Engineer: The target is a thiol:disulfide interchange protein-like protein from Afipia: MLRLGFARAAVIARGVKIGPISSIEGYGAALRTSSTISRFALVEIGADWCEFCQIITERILPNPEVAELLAQMALIRIDVTSMSESNKKLLTSLAVDGPPTVFVSDTHTGREYPKTRSVGSFDAESLITRLQHFAR

The starting nanobody, numbered sequentially, is: EVQLVESGGGLVQAGGSLRLSCAASGFTVSDYIMYWYRQAPGKEREWVAAIFVLGFTIYADSVKGRFTISRDNSKNTVYLQMNSLKPEDTAVYYCNVYILRADGSIDEYWGQGTQVTVSS

Backbone model:
């Protein structure tokens, strides 16, 4: 039986954006999906009511240098717009202090890489500095 | 050893105000996301407000603009300031926290609740 369609789609979608995620189970699935494409994922915790989250989405992530680095990674978006029980458990498991939060995760182990977390506002230059260690 | 004790409920006229307190022990309130919930008679418990570690606050649509969650870290206490109260705000109010333990488990803590009754 032929199962080649999955692998081809994953390869074409380098830098795959996954989400929005709002549960521990969803995050685990996102990591597994991401692991087929890249060892590294940029994890972004955001909310629709979060003003700087809009700047991240509209200005920072589309920055050409940032986008080039992210093309070599998965992007996992965790959405905390609404408070559900599953959402609260996910926030707790990731020790989220509040949106916006970004960090780099190992897609095979789920561990956060040291010194990759930022909380609150940041600019494209600081993100580039952080991400360039995870790109080829 | 984690405890949450709510206080400040009571009977108030519509349009009035109350301030609820949630005194915490066994953990530091500024290290966790803190929540207020409420439960009206015959209804399911519903989320009301949250304050993040960084101080961002969010509210259910039904209370936005009328309620304010805050904390005083020196007293290890979380507050809910309730203004412009309506009869539909009548409920038992609870504070709540989720705590990640060293073994990776997540514990869920609730206070006993404080009754708020808003008369028309």
């Amino acid at each position: 039986m032929l199962r080649l369609g999955f692998a081809r789609a994953a390869v074409i979608a380098r830098g795959v954006k996954i989400g929005p995620i709002s549960s521990i189970e969803g995050y685990g699935a996102a990591l597994r999906t991401s692991s087929t494409i890249s060892r590294f994922a940029l994890v972004e915790i955001g909310a629709d009511w979060c003003e700087f989250c809009q700047i991240i989405t509209e200005r920072i992530l589309p920055n050409p240098e940032v986008a080039e680095l992210l093309a070599q990674m998965a992007l996992i978006r965790i959405d905390v717009t609404s408070m559900s029980e599953s959402n609260k458990k996910l926030l707790t498991s990731l020790a989220v202090d509040g949106p916006p939060t970004v960090f780099v995760s190992d897609t095979h182990t789920g561990r956060e890489y040291p010194k990759t977390r930022s909380v609150g506002s940041f600019d494209a230059e600081s993100l580039i500095t952080r991400l360039q260690h995870f790109a080829r | 050893e984690v405890q949450l004790v709510e206080s400040g409920g009571g009977l108030v006229q519509a349009g009035g105000s109350l301030r609820l307190s949630c005194a915490a022990s066994g953990f530091t309130v500024s290290d966790y996301i803190m929540y207020w919930y409420r439960q009206a008679p015959g209804k399911e418990r519903e989320w009301v407000a949250a304050i993040f570690v960084l101080g961002f606050t969010i509210y259910a649509d039904s209370v936005k603009g009328r309620f304010t969650i805050s904390r005083d870290n020196s007293k290890n206490t979380v507050y809910l300031q309730m203004n412009s109260l309506k009869p539909e705000d009548t409920a038992v109010y609870y504070c709540n926290v989720y705590i990640l333990r060293a073994d990776g488990s997540i514990d869920e803590y609730w206070g006993q609740g404080t009754q708020v009754t808003v008369s028309s």

Analyst: Every structure and effect discussed here rests on a computed prediction, not a measurement.

Engineer: Is the Y35W variant, in the binder's CDR1, worth pursuing for binding?

Analyst: No, it is predicted to bind far worse. Y35 rests against target M83, in a loop, and K88, in a helix. The tryptophan variant has no reliable placement, so crowding by the larger ring is only a guess.

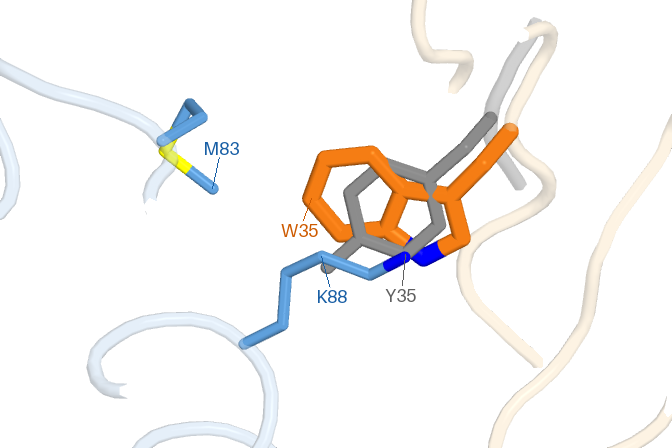
Y35W, with the old side chain in gray, the new one in orange, and target M83 and K88 in blue. The close-ups each come from a single predicted structure, whose polar contacts are dashed; some don't hold up in repeat predictions, and the text doesn't count them.

Engineer: Does binding survive V53Y, in CDR2, intact?

Analyst: No, predicted binding weakens sharply. V53 lies against target loop residue D97, and their backbones share a hydrogen bond. Tyrosine may be too bulky for such a close approach, though its contacts are uncertain.

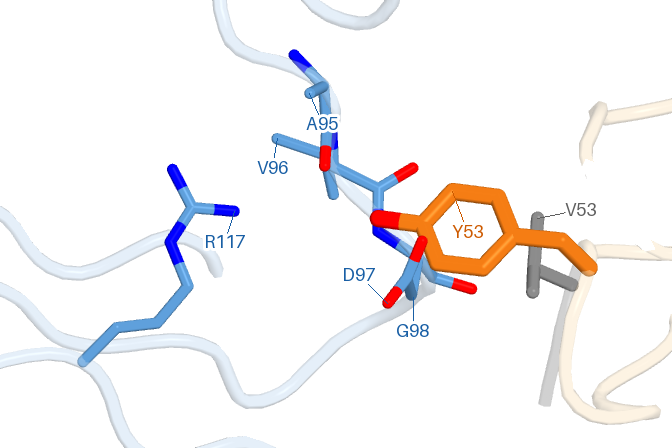
V53Y laid onto the parent's pose, near target V96, D97, G98 and R117.

Engineer: Is I58F, also in CDR2, likely to hurt the interaction?

Analyst: Yes, it is expected to hurt. I58 touches target loop residues W49 and M83. Phenylalanine is also hydrophobic, but its rigid ring may need more room, and the variant cannot be positioned with confidence.

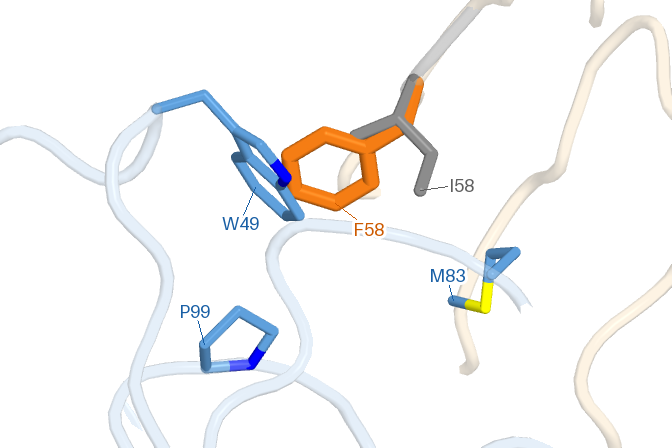
I58F laid onto the parent's pose, near target W49, M83 and P99.

Engineer: Is binding preserved, improved, or reduced following V53T?

Analyst: Greatly improved in the prediction, and this variant becomes the parent. A hydrogen bond from T53 to target D97 replaces valine's packing and backbone pairing. Threonine is about valine's size but carries a hydroxyl, which plausibly suits the aspartate without tyrosine's bulk. The gain comes even though binder Y37 loses its hydrogen bond to target E85 and binder F52 loses contact with target M83.

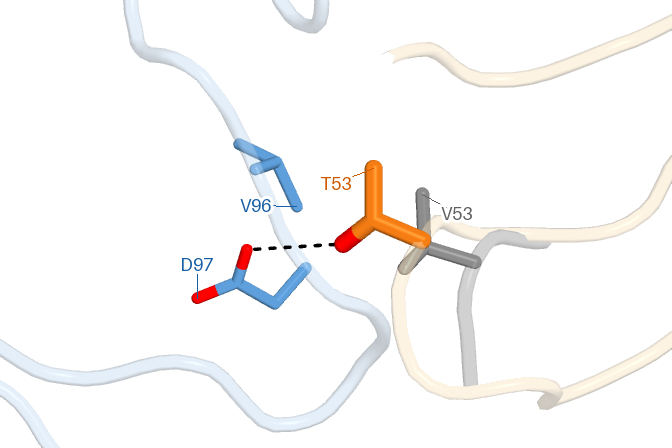
V53T with target V96 and D97.

Engineer: Is F52T, next door in CDR2, harmful or helpful to the complex?

Analyst: Very harmful, as modelled. F52 lies across target L91 and the loop stretch D97, G98 and P99. A small polar side chain probably cannot cover that surface, and no dependable binding arrangement emerges.

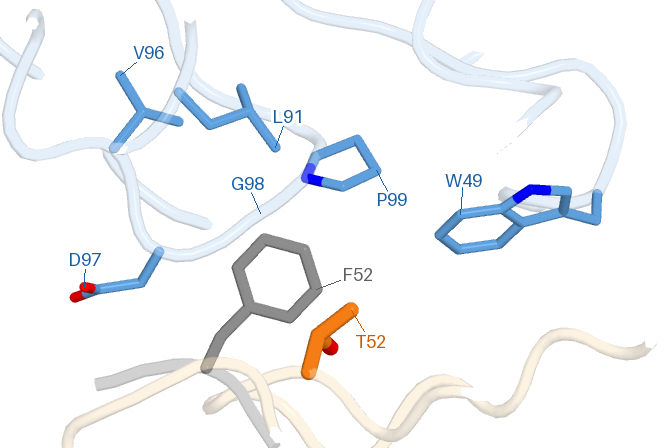
F52T with target W49, L91, D97, G98 and P99.

Engineer: Is the Y35L variant worth pursuing?

Analyst: No, its computed binding is far worse. Leucine's contacts cannot be trusted, but the result suggests that hydrophobicity alone does not replace tyrosine's fit against target M83 and K88.

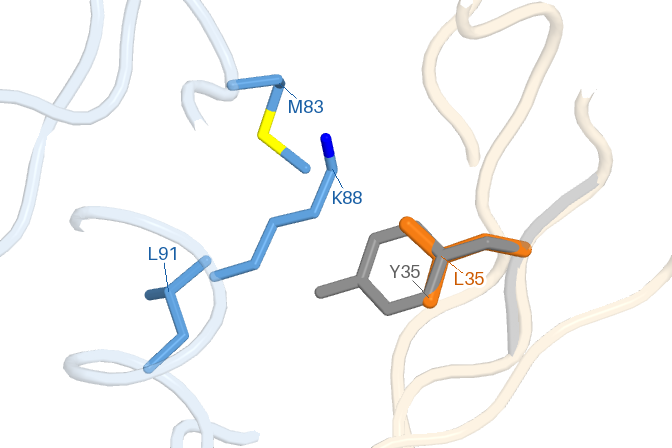
Y35L laid onto the parent's pose, near target M83, K88 and L91.

Engineer: Does binding survive Y35H intact?

Analyst: No, it is predicted to weaken greatly. Histidine still touches target M83 and K88. Binder Y37 regains its hydrogen bond to target E85 and binder F52 its contact with target M83, while binder I106 parts from target S93. These contacts do not explain so large a loss.

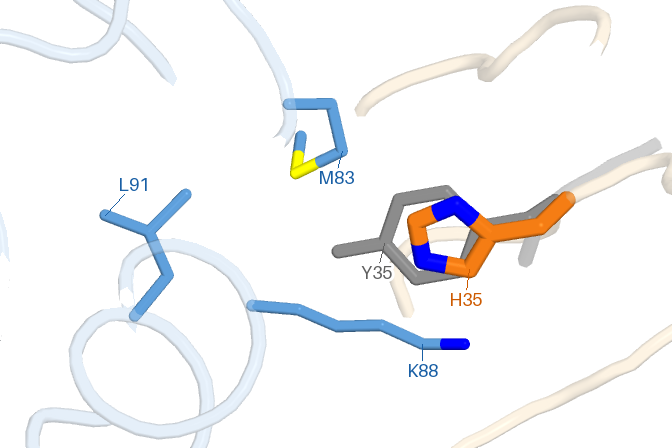
Y35H with target M83, K88 and L91.

Engineer: Could you tell me whether Y35R is likely to hurt the interaction?

Analyst: Yes, the expected damage is severe, and the variant's placement is unresolved. Swapping the ring that meets target M83 and K88 for a flexible, positive side chain could sacrifice packing and repel the lysine.

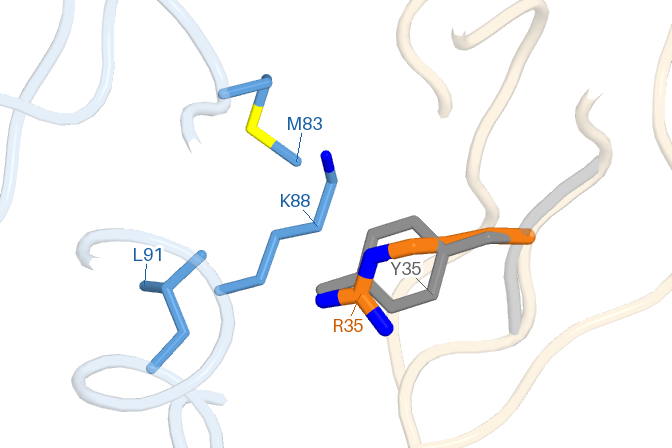
Y35R laid onto the parent's pose, near target M83, K88 and L91.

Engineer: Is binding preserved, improved, or reduced following Y98L, in CDR3?

Analyst: Improved, by prediction, so the parent now carries V53T/Y98L. Tyrosine lies along the target helix at E85, K88, K89 and T92, and leucine keeps all of these but E85. Target K88 also gains packing from binder Y37 and a salt bridge with binder E108. The smaller side chain may let those neighbours close around the lysine.

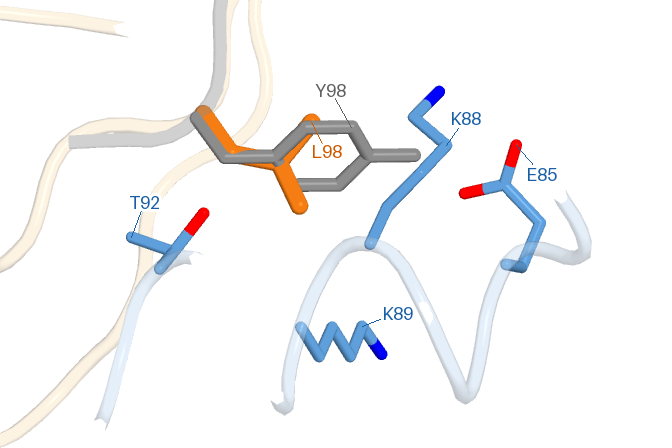
Y98L with target E85, K88, K89 and T92.

Engineer: Is L98Q harmful or helpful to the complex?

Analyst: Neither; it is modelled as roughly neutral, and leucine stays. Glutamine still meets target K88 and T92, losing K89 but adding a hydrogen bond to T92. That bond may offset the lost packing.

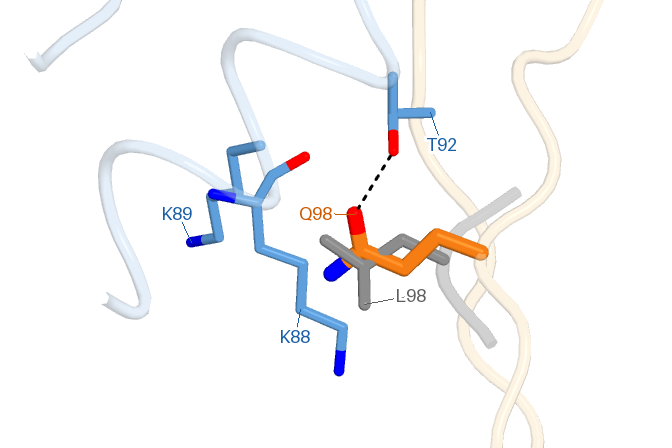
L98Q with target K88, K89 and T92.

Engineer: Is the F52R variant worth pursuing for binding?

Analyst: No, it is expected to bind far worse. Arginine keeps target D97 and G98 and hydrogen bonds to the P99 backbone, but leaves L91. Binder I33 also shifts from target L91 to D97, and binder L54 stops packing against target D97 and V119. The new polar links, including a backbone hydrogen bond between binder T53 and target D97, apparently cannot repay the lost hydrophobic contact.

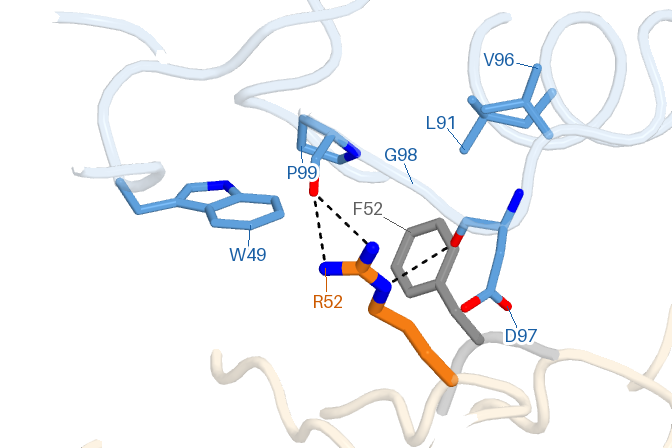
F52R with target L91, D97, G98 and P99.

Engineer: Does binding survive I33V, in CDR1, intact?

Analyst: No, computed binding falls steeply. Isoleucine reaches L91 on the target helix, whereas valine only grazes target V96. The mutation removes a single carbon, which suggests that reaching L91 matters a great deal.

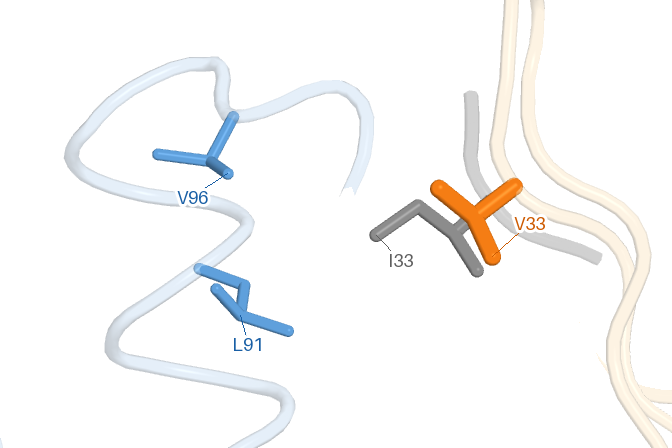
I33V with target L91 and V96.

Engineer: Is L98W likely to hurt the interaction?

Analyst: Yes, it is predicted to hurt badly. Tryptophan keeps leucine's contacts and adds target E85, but target K88 loses its hydrogen bond with binder N96 and its salt bridge with binder E108. As with tyrosine here, a large ring seems to keep the lysine from its polar partners.

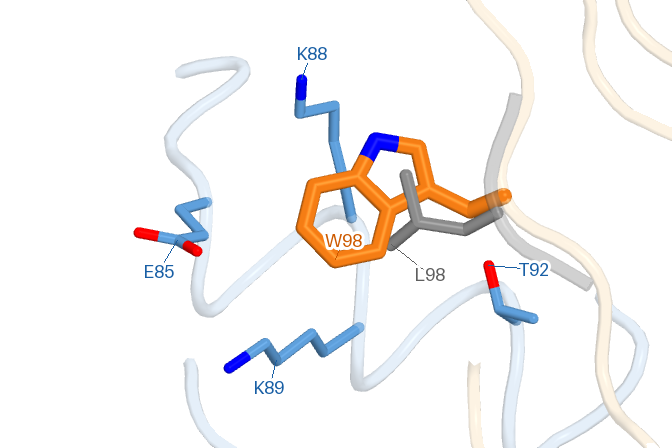
L98W with target E85, K88, K89 and T92.

Engineer: Is binding preserved, improved, or reduced following I58G?

Analyst: Much improved in the model, and the mutation joins the parent. Isoleucine presses against target W49 and M83, while glycine hardly brushes W49. New contacts appear nearby: binder W47 with target W49, binder F52 with target V96, and binder F56 with target G120. Removing the side chain may let these rings settle closer, which also fits the loss with the larger phenylalanine.

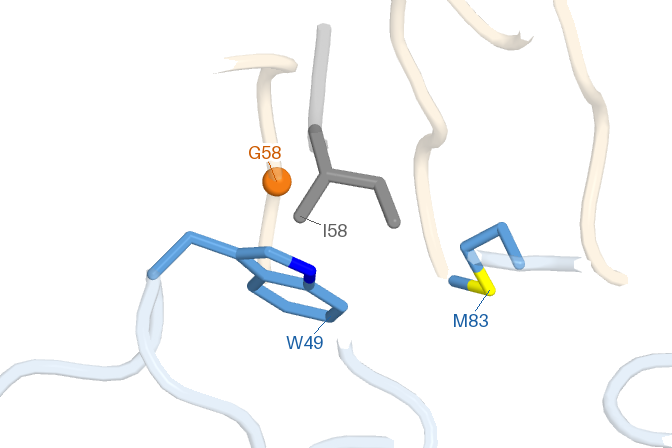
I58G with target W49 and M83.

Engineer: Is T57V, in CDR2, harmful or helpful?

Analyst: Neither; predicted binding is about level, and the parent stands. Both residues merely skim target W49, so the hydroxyl seems to contribute little.

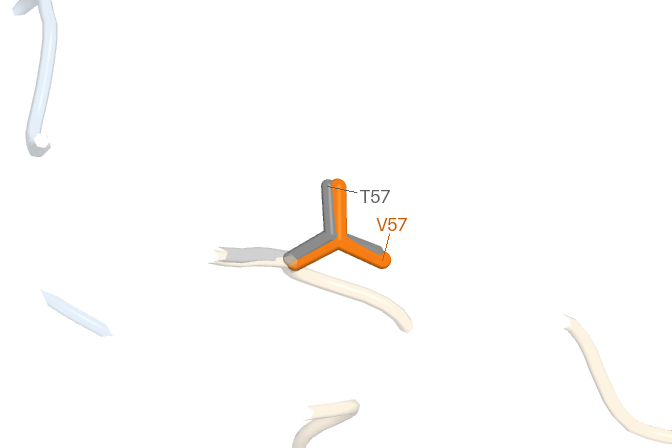
T57V, with no target residue close enough to draw.

Engineer: Is the Y59L variant, also in CDR2, worth pursuing?

Analyst: Not for binding, which is computed to be about unchanged, so tyrosine stays. Either side chain makes only glancing contact with target W49, probably leaving little to gain or lose.

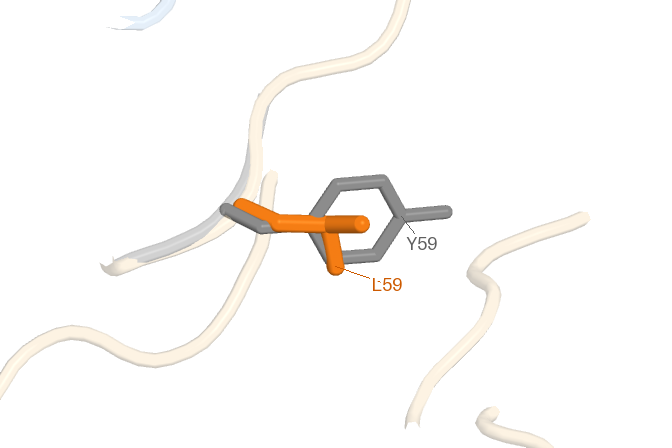
Y59L, with no target residue close enough to draw.

Engineer: Does binding survive I106V, in CDR3, intact?

Analyst: Yes, essentially intact in the prediction, though the parent keeps isoleucine. I106 touches target K89, T92 and S93, and valine retains only T92. The extra reach along the helix appears dispensable.

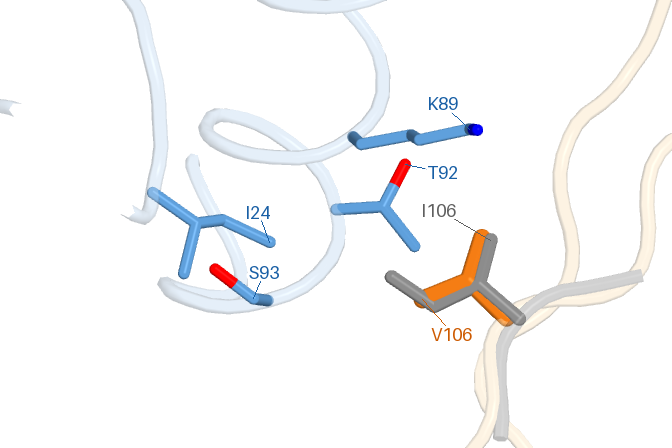
I106V with target I24, K89, T92 and S93.

Engineer: Is Y35D likely to hurt the interaction?

Analyst: Yes, the modelled loss is large. Aspartate forms a salt bridge with target K88 but gives up M83. Binder Y37 loses its hydrogen bond and packing with target K88 and touches E85 instead, binder W47 moves from target W49 to S82, and binder I33 picks up target K88. The new charge pair seems a poor trade for the arrangement around tyrosine.

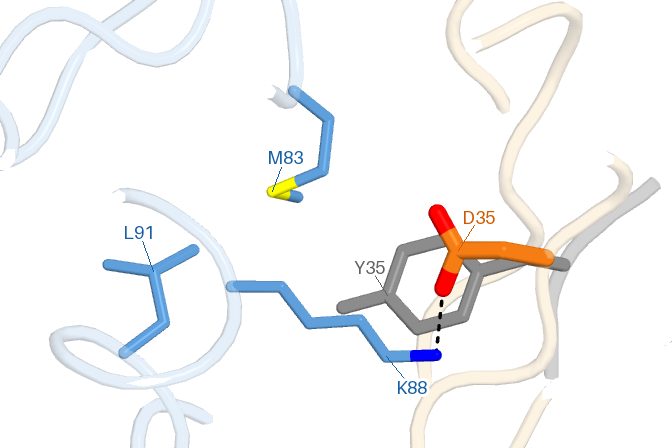
Y35D with target M83, K88 and L91.

Engineer: Which design comes out best overall?

Analyst: V53T/I58G/Y98L, which has a confidently modelled interface and is predicted to bind far better than the start. Its sequence is: EVQLVESGGGLVQAGGSLRLSCAASGFTVSDYIMYWYRQAPGKEREWVAAIFTLGFTGYADSVKGRFTISRDNSKNTVYLQMNSLKPEDTAVYYCNVLILRADGSIDEYWGQGTQVTVSS

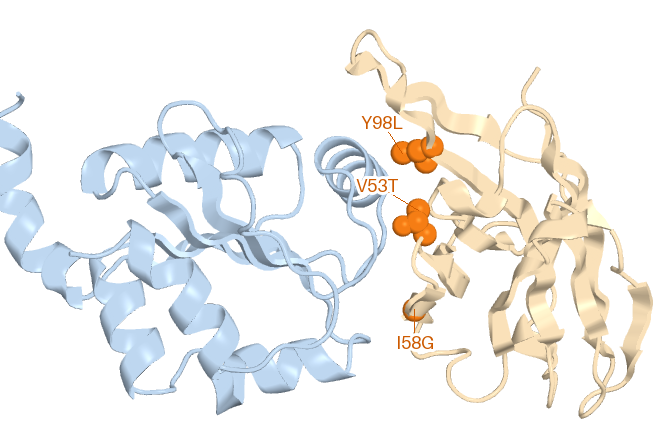
The whole final complex, with the target in pale blue, the binder in pale orange, and V53T/I58G/Y98L marked by orange spheres.

Engineer: What does this target want from a binder?

Analyst: The predictions favor hydrophobic cover over target L91 and the loop from V96 to P99, supplied by binder I33 and F52, with L54 and F56 extending it to target V119. They favor a small hydrogen-bonding threonine at binder position 53, facing target D97, and glycine at 58, which seems to make room around target W49.

On the helix, target K88 is best surrounded by binder Y35, framework Y37, N96 and E108. Tyrosine beats every replacement tried at binder position 35, while 98 suits a medium-sized leucine or glutamine. Binder positions 57, 59 and 106 tolerate the mutations tried.

The predictions disfavor aromatic bulk at binder positions 53, 58 and 98, a shorter side chain at 33, and giving up the rings of Y35 or F52 for a new salt bridge or hydrogen bond.